# Designing a minibinder against a Methanothrix DGC domain protein

The target is a DGC domain protein from the archaeon Methanothrix, and the sequence used here may be just one domain of it.

Target sequence: MAESCLCEARRAIFTCAGGSNVGQLANAAGRELTAQGYGRISCLAGITASIRGITASAQGADAIISIDGCSLECCRKSLEGCGFQPDVHVVITELGVKKSPDLSISEEELRSVVDAIKERMK

The binder is a 68-residue miniprotein with three helices.

Starting binder sequence: NFLSEEEQVAIITEIIREINVQAALSGDFALAIRIVREIQEYVRRQGIKDRRFLEWIERQIQRNKNQQ

This is the structural model for those sequences.
């Protein structure tokens, strides 16, 4: 894909969905980007389970976005372990969001993660 | 020519997307690498100088190599 034509970019989005606020925020950011038409959230478990439809979709994507909640970076490591190098990778705690076992997230946190992903994709 | 550079880039992008999907479905990543390299040479012969597009093509080749 020509990177200069955003309306034609097909971005595959993979997220951490762990049992913490930042894991939930990673998934929420992926869902928000999908709702905006910026990319399509896909199933990380499908990558690690080698589900052909999911791996084929990732192989044919113009860019792969990886969103991790914390420094364990489960999403990025899962993708790379299956041969998929992310074009953009975000770790939400590195954006200043504190990890907590409380699953609730704020709209302001969500907006900041979405904005960070778009900025790094530039 | 009858096609603008932008139109050529759009068509070639779609072709490479499909080659990569078919590679994943068939498991024949070596074939995909050969075909995309031929396309890369065609792009060079057409004088397409869009640096980001040329780099993107190379990343698609690398993505297929990562699956071998």
């Amino acid at each position: 894909m020509a990177e200069s034509c955003l309306c034609e970019a097909r971005r595959a989005i993979f997220t951490c969905a762990g049992g913490s606020n930042v894991g939930q925020l990673a998934n929420a950011a992926g869902r928000e980007l999908t709702a905006q038409g910026y990319g399509r959230i896909s199933c990380l478990a499908g990558i690690t389970a080698s589900i052909r439809g999911i791996t084929a979709s990732a192989q044919g994507a113009d860019a792969i976005i990886s969103i991790d909640g914390c420094s364990l970076e489960c999403c990025r490591k899962s993708l790379e372990g299956c041969g998929f190098q992310p074009d953009v990778h975000v770790v939400i705690t590195e954006l200043g969001v504190k990890k907590s076992p409380d699953l609730s997230i704020s709209e302001e946190e969500l907006r900041s993660v979405v904005d960070a992903i778009k900025e790094r994709m530039k | 020519n009858f096609l603008s550079e932008e139109e050529q880039v759009a068509i070639i992008t779609e072709i490479i997307r499909e080659i990569n999907v078919q590679a994943a479905l068939s498991g024949d990543f070596a074939l995909a690498i050969r075909i995309v390299r031929e396309i890369q040479e065609y792009v060079r012969r057409q004088g397409i100088k869009d640096r980001r597009f040329l780099e993107w093509i190379e990343r698609q080749i690398q993505r297929n190599k990562n699956q071998q």

The site centres on the target helix that carries Ala56, Ala58 and Gln59. Around it, the target offers charged side chains at Arg10, Asp62 and Asp87, and a loop containing Gly83 and Phe84. The starting binder meets this surface mainly with helices 1 and 3, while its helix 2 contributes Phe29.

Every structure and binding effect described here is a computational prediction, not a measurement. Each mutant is made from the best design so far, which I call the template, and is compared with it. Mutations are always in the binder, and target residues are labelled as such.

## 1. Arg52Ala

With Arg52Ala in place, the binder is predicted to bind about as well as the template. Binder Arg52, in helix 3, only grazes target Glu3, and alanine makes similarly faint contact with target Met1, Ala2 and Ser4. The long, charged side chain seems to add little to the interface. The mutation is not kept.

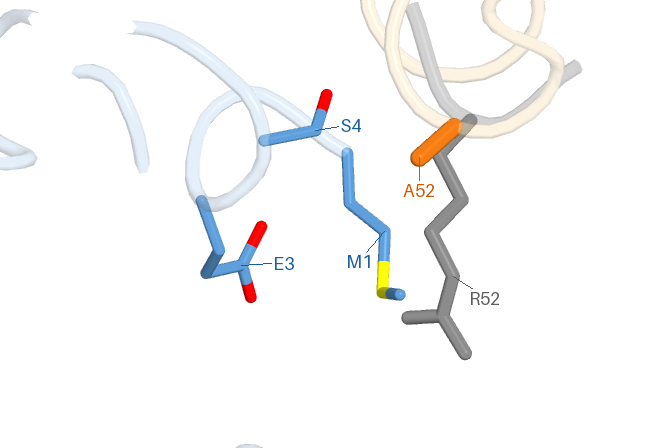
Arg52Ala, with the old side chain in gray, the new one in orange, and target Met1, Glu3 and Ser4 in blue. Dashes in these pictures mark polar contacts in a single prediction; some don't hold up in repeat predictions, and the text doesn't count them.

## 2. Arg17Lys

The Arg17Lys mutant is expected to bind roughly as strongly as the template. In helix 1, Arg17 forms a salt bridge with target Asp62 and lies against target Arg10, despite their like charges. Lysine keeps the bridge and rests on target Asp62 instead.

Meanwhile, binder Trp56 stops packing against that aspartate, and binder Glu14 brings its negative charge near it. Keeping the salt bridge may be enough to make these shifts tolerable. The template retains arginine.

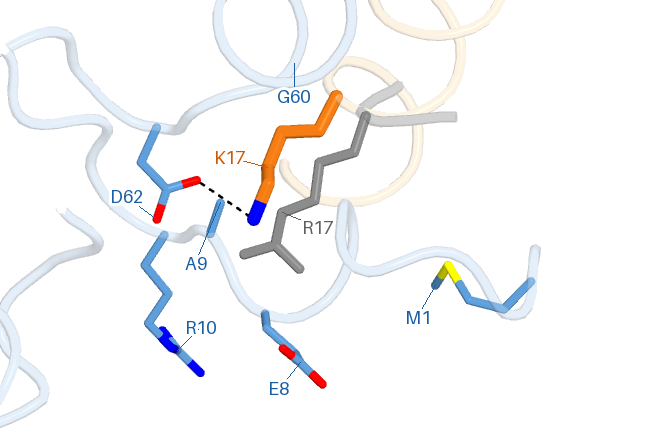
Arg17Lys beside target Arg10, Gly60 and Asp62.

## 3. Val21Ala

Val21Ala is probably looser than the template, going by the prediction. Both valine and alanine at this helix 1 position only brush target Ala56 and Gly60. Elsewhere, binder Asn20 loses its hydrogen bond to the backbone of target Gln59, while the backbone of binder Leu25 gains one to target Arg52. That exchange does not clearly explain the drop. Valine stays.

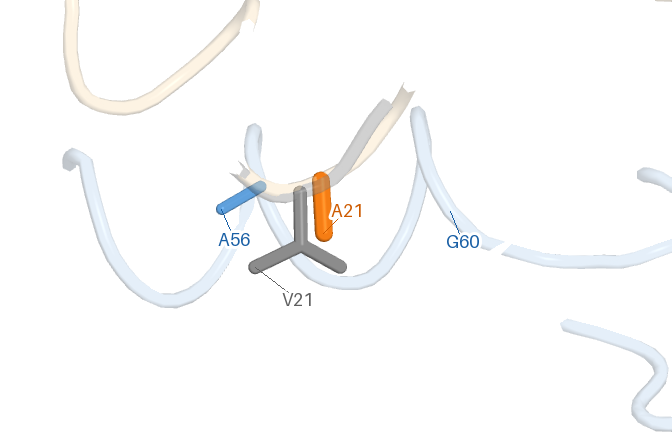
Val21Ala shown with target Ala56 and Gly60.

## 4. Arg59Met

With Arg59Met, predicted binding is worse. Arg59 reaches from helix 3 to form a salt bridge with target Asp87. Methionine is also long and flexible, but it is uncharged and hardly meets the aspartate. No other contact changes, so the missing charge pair is the simplest explanation. The template is unchanged.

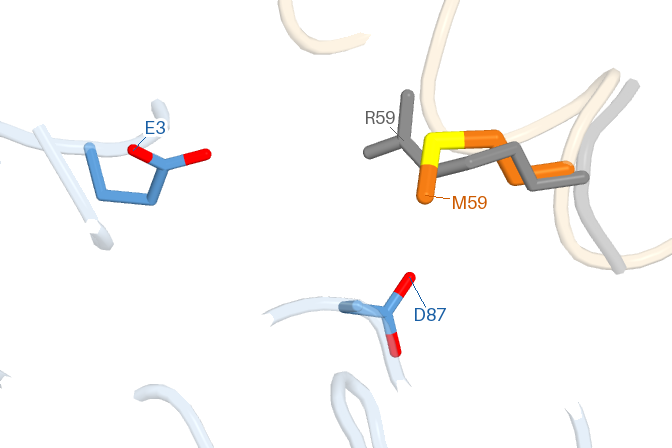
Arg59Met near target Glu3 and Asp87.

## 5. Arg59Tyr

The Arg59Tyr mutant is computed to bind less strongly than the template. Tyrosine packs against target Met1 and Asp87 and replaces the salt bridge to the latter with a hydrogen bond. Binder Asn20 and Trp56 lose their hydrogen bonds to the target backbone, and binder Arg63 comes away from target Ile64.

Together with the methionine result, this suggests that target Asp87 prefers a positive partner to a neutral one, even one that can donate a hydrogen bond. Arg59 is retained.

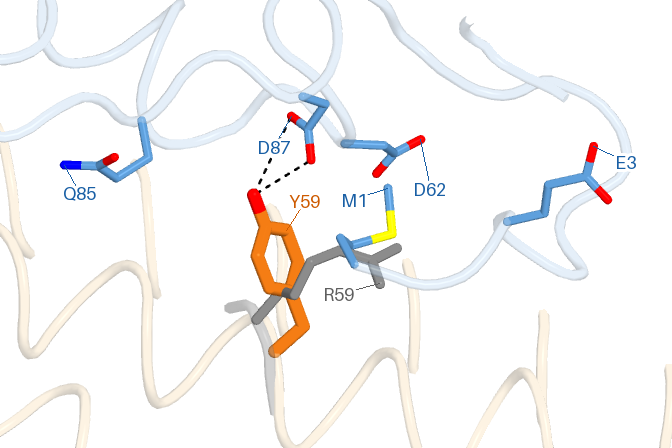
Arg59Tyr among target Met1, Asp62, Gln85 and Asp87.

## 6. Asn64Thr

Asn64Thr comes out of the prediction as probably looser than the template. Asn64, in helix 3, hydrogen-bonds to target Gln59, and threonine does too. However, binder Phe29 no longer packs against that glutamine, and binder Asn20 loses its bond to the glutamine's backbone.

New contacts from binder Leu25 to target Arg52 and from binder Arg63 to target Phe84 apparently do not compensate. The shorter, branched threonine may keep its hydrogen bond at the expense of the surrounding fit. It is not carried forward.

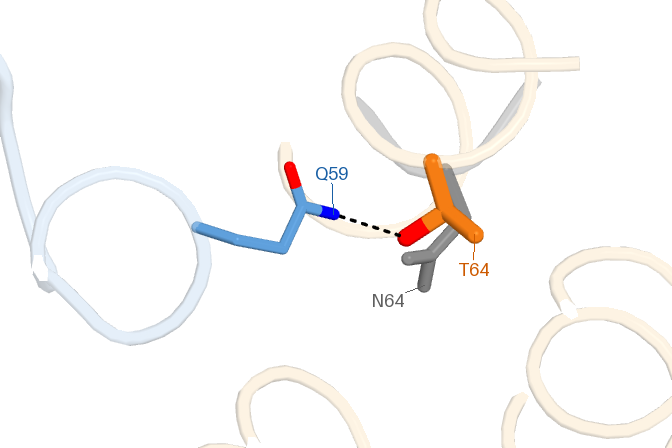
Asn64Thr next to target Gln59.

## 7. Arg17Asp/Asp50Trp/Phe53Tyr

With Arg17Asp/Asp50Trp/Phe53Tyr in place, the binder is predicted to bind far worse. It has no reliable placement on the target, so there are no new contacts to read. In the template, Asp50 in a loop and Phe53 in helix 3 merely skim target Ala2, whereas Arg17 pairs with target Asp62.

Reversing that charge is the obvious suspect, since it would bring two acids together, but this mutant cannot separate the three effects. None of the mutations is kept.

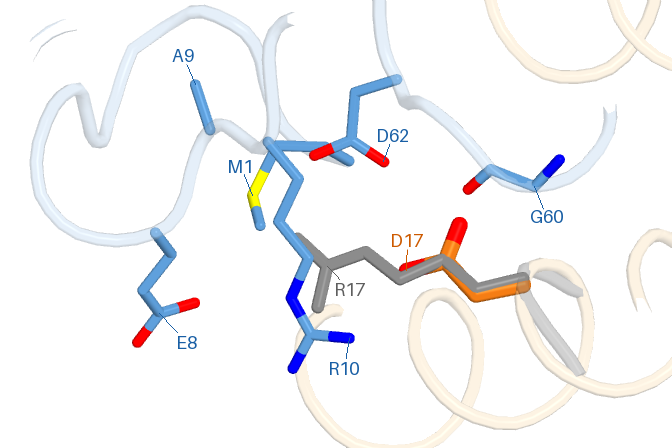
Arg17Asp, with the mutant laid onto the earlier design's pose, near target Arg10, Gly60 and Asp62.

## 8. Trp56Tyr

The Trp56Tyr mutant is predicted to bind more strongly than the template. Trp56, in helix 3, lies against target Met1 and Asp62 and hydrogen-bonds to the aspartate's backbone. Tyrosine still packs against target Asp62 but bonds to its side chain, a good chemical match for a phenolic hydroxyl.

Binder Gln60 picks up a bond to the backbone of target Asp62, and the backbone of binder Leu25 gains one to target Arg52, although binder Asn20 loses its bond to target Gln59. The smaller ring plausibly allows a better polar fit around the aspartate. This mutant becomes the template.

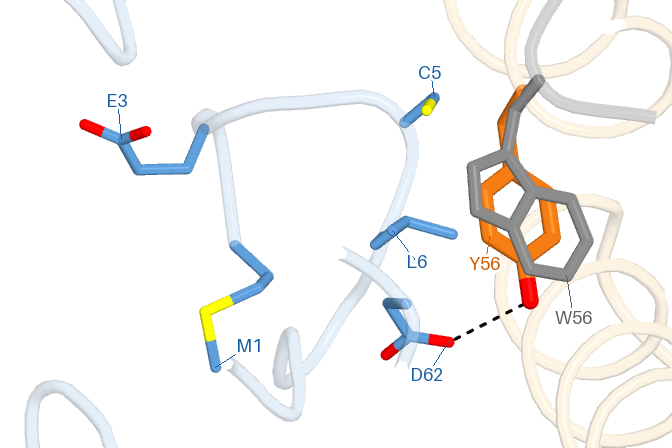
Trp56Tyr with target Met1, Glu3, Cys5, Leu6 and Asp62.

## 9. Glu6Arg/Val21Pro/Arg52Glu

Glu6Arg/Val21Pro/Arg52Glu is modelled as much looser than the template, with no dependable bound arrangement. Beforehand, Glu6 in helix 1 has no lasting target contact, Val21 lightly touches target Ala56 and Gly60, and binder Arg52 just reaches target Lys122.

Such sparse contacts do not explain the result. Proline could disrupt helix 1, and the charge reversals could disturb the binder's own electrostatics, but no single cause is isolated. The template stands.

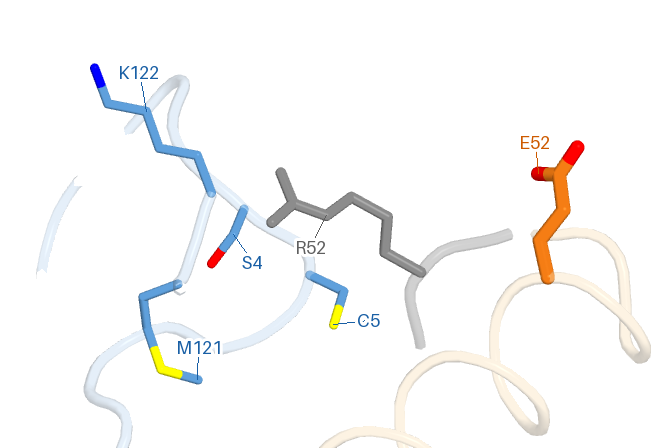
Arg52Glu, with the mutant superimposed on the earlier design's pose, beside target Ser4, Cys5, Met121 and Lys122.

## 10. Arg17Asp

With Arg17Asp alone, predicted binding is far worse, and the binder cannot be placed with confidence. In the current template, Arg17 bridges to target Asp62, rests against target Arg10 and hydrogen-bonds to the backbone of target Glu8.

Aspartate is much shorter, cannot donate that hydrogen bond and would probably repel target Asp62. Any attraction to target Arg10 seems insufficient. This mutation could account for mutant 7, though that does not clear the other two changes there. Arg17 stays.

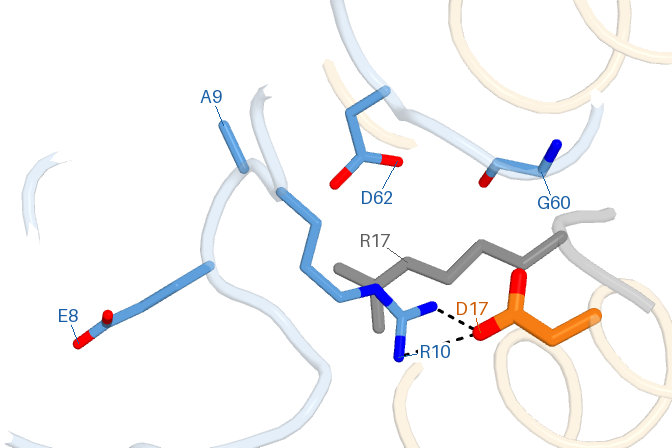
Arg17Asp shown with target Glu8, Arg10 and Asp62.

## 11. Asn64Leu

The Asn64Leu mutant is expected to bind less strongly than the template. Leucine resembles asparagine in shape but lacks its amide, so the hydrogen bond to target Gln59 gives way to a glancing contact. Binder Arg63 loses both its packing against that glutamine and the bond its own backbone made to it, and binder Leu25 stops packing against target Arg52.

Binder Asn20 does gain a bond to target Gln59. Still, both substitutions at position 64 suggest that asparagine's shape and polarity together help organise this patch. Leucine is not adopted.

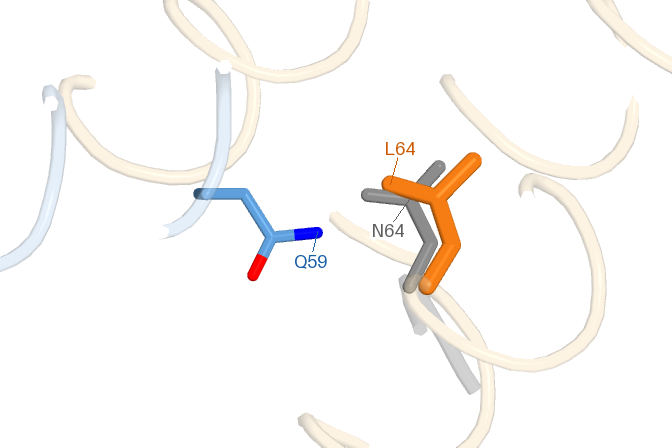
Asn64Leu beside target Gln59.

## 12. Glu6Arg/Asn20Gln/Asp50Ser

Glu6Arg/Asn20Gln/Asp50Ser is probably far looser than the template, according to a prediction that settles on no convincing complex. In the template, Asn20 in helix 1 lies against target Gln59, while Glu6 and Asp50 make no consistent contact with the target.

The mutations make the binder more positive and lengthen one interface amide, but the known contacts do not explain so large a loss. The combination is dropped.

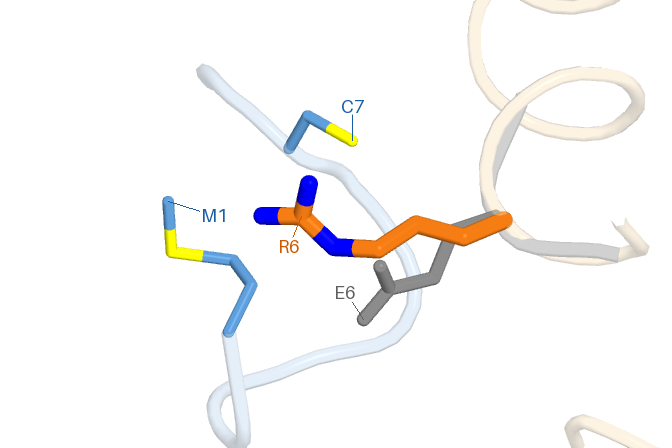
Glu6Arg, with the mutant overlaid on the earlier design's pose, shown with target Met1 and Cys7.

## 13. Phe29Tyr

With Phe29Tyr in place, computed binding is about the same. Phe29 in helix 2 sets its ring against target Gln59, and tyrosine does likewise. The added hydroxyl finds no new target partner, so the ring appears to be the useful part. The template keeps phenylalanine.

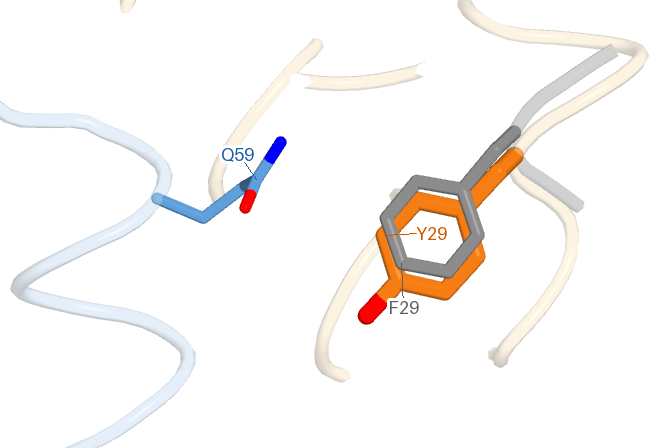
Phe29Tyr alongside target Gln59.

## 14. Asn20Gln/Ala32Gly/Asp50Ser

The Asn20Gln/Ala32Gly/Asp50Ser mutant is predicted to bind more strongly than the template. Gln20 packs against target Gln59 as asparagine did. Position 32 in helix 2 and position 50 in the loop have no stable target contact before or after, and the backbone of binder Arg63 actually loses its bond to target Gln59. The contacts leave the gain unexplained, and no single mutation can take the credit.

Mutant 12 shares two of these mutations, which casts suspicion on its Glu6Arg, although Ala32Gly could instead be making the difference. All three mutations here enter the template.

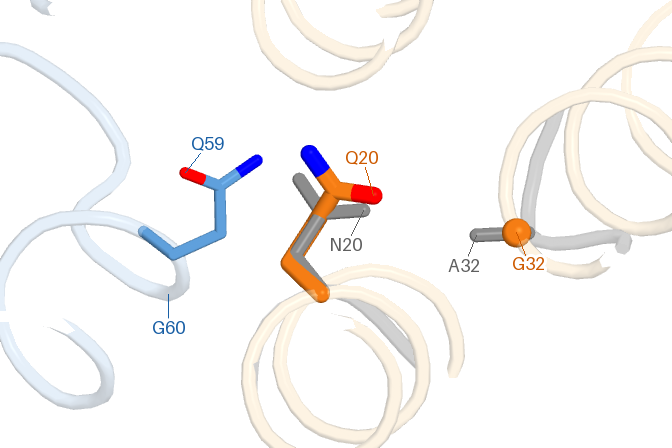
Asn20Gln and Ala32Gly shown with target Gln59 and Gly60.

## 15. Glu14Asp/Tyr56Ser/Arg63Tyr

Glu14Asp/Tyr56Ser/Arg63Tyr is computed to be much looser than the template, and its position on the target is uncertain. In this template, Glu14 in helix 1 only grazes target Arg10, while Tyr56 packs against target Met1 and Asp62 and hydrogen-bonds to the latter.

Arg63, in helix 3, is extensively engaged. It bonds to the backbone of target Ala58, Gln59 and Ala61, lies against target Gln59 and Ile64, and forms a salt bridge with target Asp87. Tyrosine cannot reproduce that spread of donors or the charge. However, serine also removes the ring at position 56, so the loss cannot be pinned on one change. The template is unchanged.

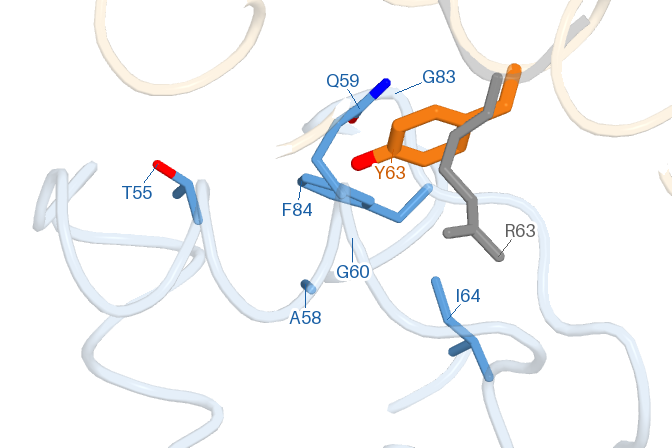
Arg63Tyr, with the mutant laid onto the earlier design's pose, among target Ala58, Gln59, Ile64 and Phe84.

## 16. Phe29Tyr

With Phe29Tyr on the updated template, the binder is predicted to bind about equally well. Either ring rests against target Gln59. Binder Tyr56 loses its packing with target Met1 at no apparent cost, suggesting that this contact is dispensable. Phenylalanine again stays.

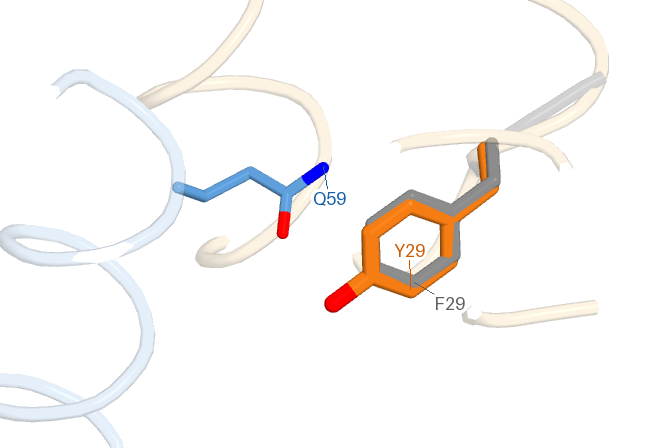
Phe29Tyr next to target Gln59.

## 17. Arg17Asn

The Arg17Asn mutant is expected to bind far less strongly than the template. Asparagine packs against target Arg10 and Gly60, but offers target Asp62 a neutral hydrogen bond in place of the salt bridge. Binder Tyr56 also loses its bond to that aspartate, while the backbone of binder Arg63 regains one to target Gln59.

Since lysine is tolerated and both aspartate and asparagine fare badly, position 17 seems to need a positive charge on a long side chain. Arginine is retained.

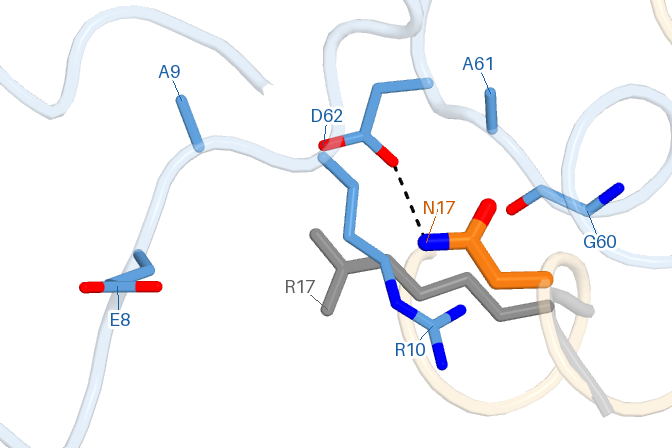
Arg17Asn among target Arg10, Gly60, Ala61 and Asp62.

## 18. Tyr56Met

Tyr56Met is probably much looser than the template, as modelled. Tyrosine's packing against target Met1 and Asp62 disappears, along with its hydrogen bond to the aspartate, and methionine finds no persistent contact of its own.

Tryptophan and tyrosine both present a hydrogen-bond donor on a rigid ring. Flexible methionine has neither feature, which likely explains the difference. Tyr56 stays.

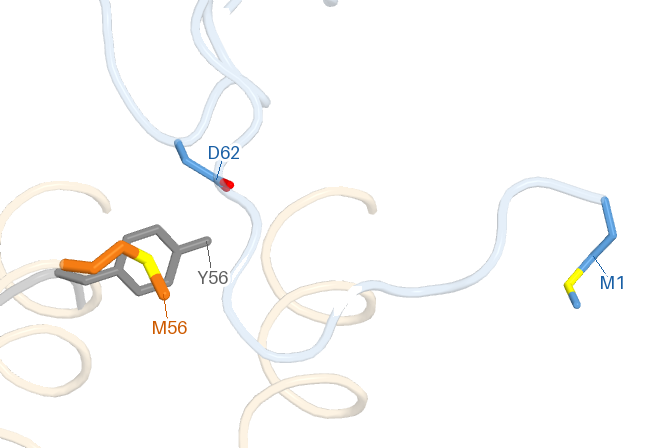
Tyr56Met near target Met1 and Asp62.

## 19. Gln60Met

With Gln60Met in place, the binder is predicted to bind better. At this helix 3 position, both side chains only brush target Gln59, Ala61 and Asp62. The changes appear in the neighbours: binder Arg59 gains a hydrogen bond to the backbone of target Asp62, and the backbone of binder Arg63 recovers its bond to target Gln59.

The benefit may therefore be indirect, with the similarly sized but nonpolar methionine helping helix 3 settle against the target. This mutant becomes the template.

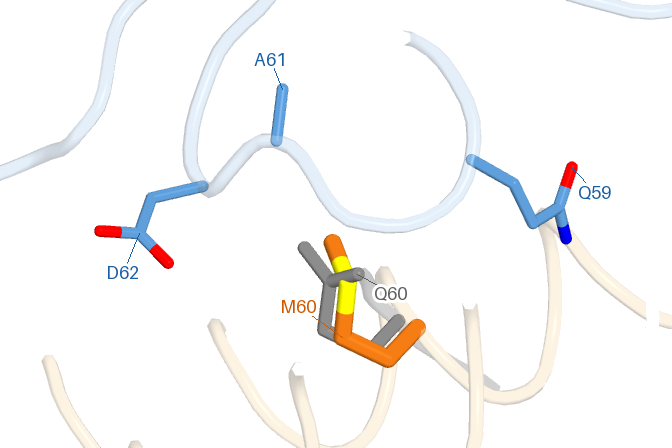
Gln60Met beside target Gln59, Ala61 and Asp62.

## The final design and what the target wants

The best design overall is mutant 19, which carries Asn20Gln/Ala32Gly/Asp50Ser/Trp56Tyr/Gln60Met relative to the start. It is predicted to bind far better than the starting design, and its interface is modelled with confidence.

Final binder sequence: NFLSEEEQVAIITEIIREIQVQAALSGDFALGIRIVREIQEYVRRQGIKSRRFLEYIERMIQRNKNQQ

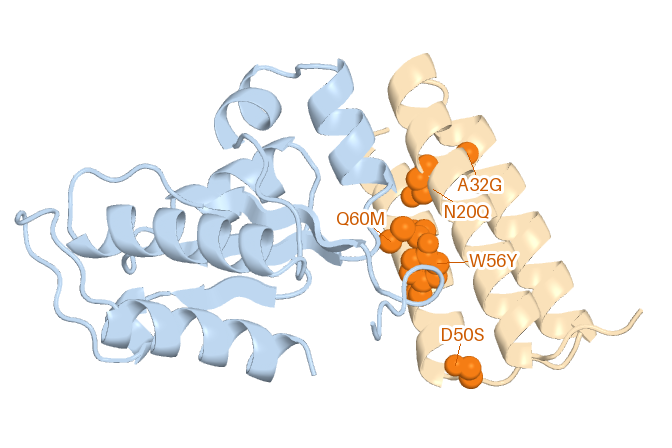
The whole final complex, with the target in pale blue, the binder in pale orange and the side chains that differ from the start as orange spheres.

The predictions favor long, positive side chains facing the target's acids: arginine or lysine at binder position 17 for target Asp62, and arginine at 59 for target Asp87. At 56 they favor an aromatic hydrogen-bond donor, with tyrosine ahead of tryptophan, and at 60 they prefer methionine to glutamine. Gln20, Gly32 and Ser50 are supported only as a set.

Around target Gln59, the favored binder has asparagine at 64, phenylalanine or tyrosine at 29, and valine over alanine at 21. Binder Arg63 looks central from its contacts, although it is never mutated alone. The rest of the modelled interface includes binder Glu14 pairing with target Arg10, binder Ala24 and Leu25 covering target Ala56, and binder Asn66 and Gln67 meeting the loop around target Gly83.

The predictions argue against short neutral or acidic residues at 17, removing the charge at 59, methionine at 56, and threonine or leucine at 64. Proline in helix 1 and Glu6Arg also deserve caution, though the evidence against them comes only from combined mutations.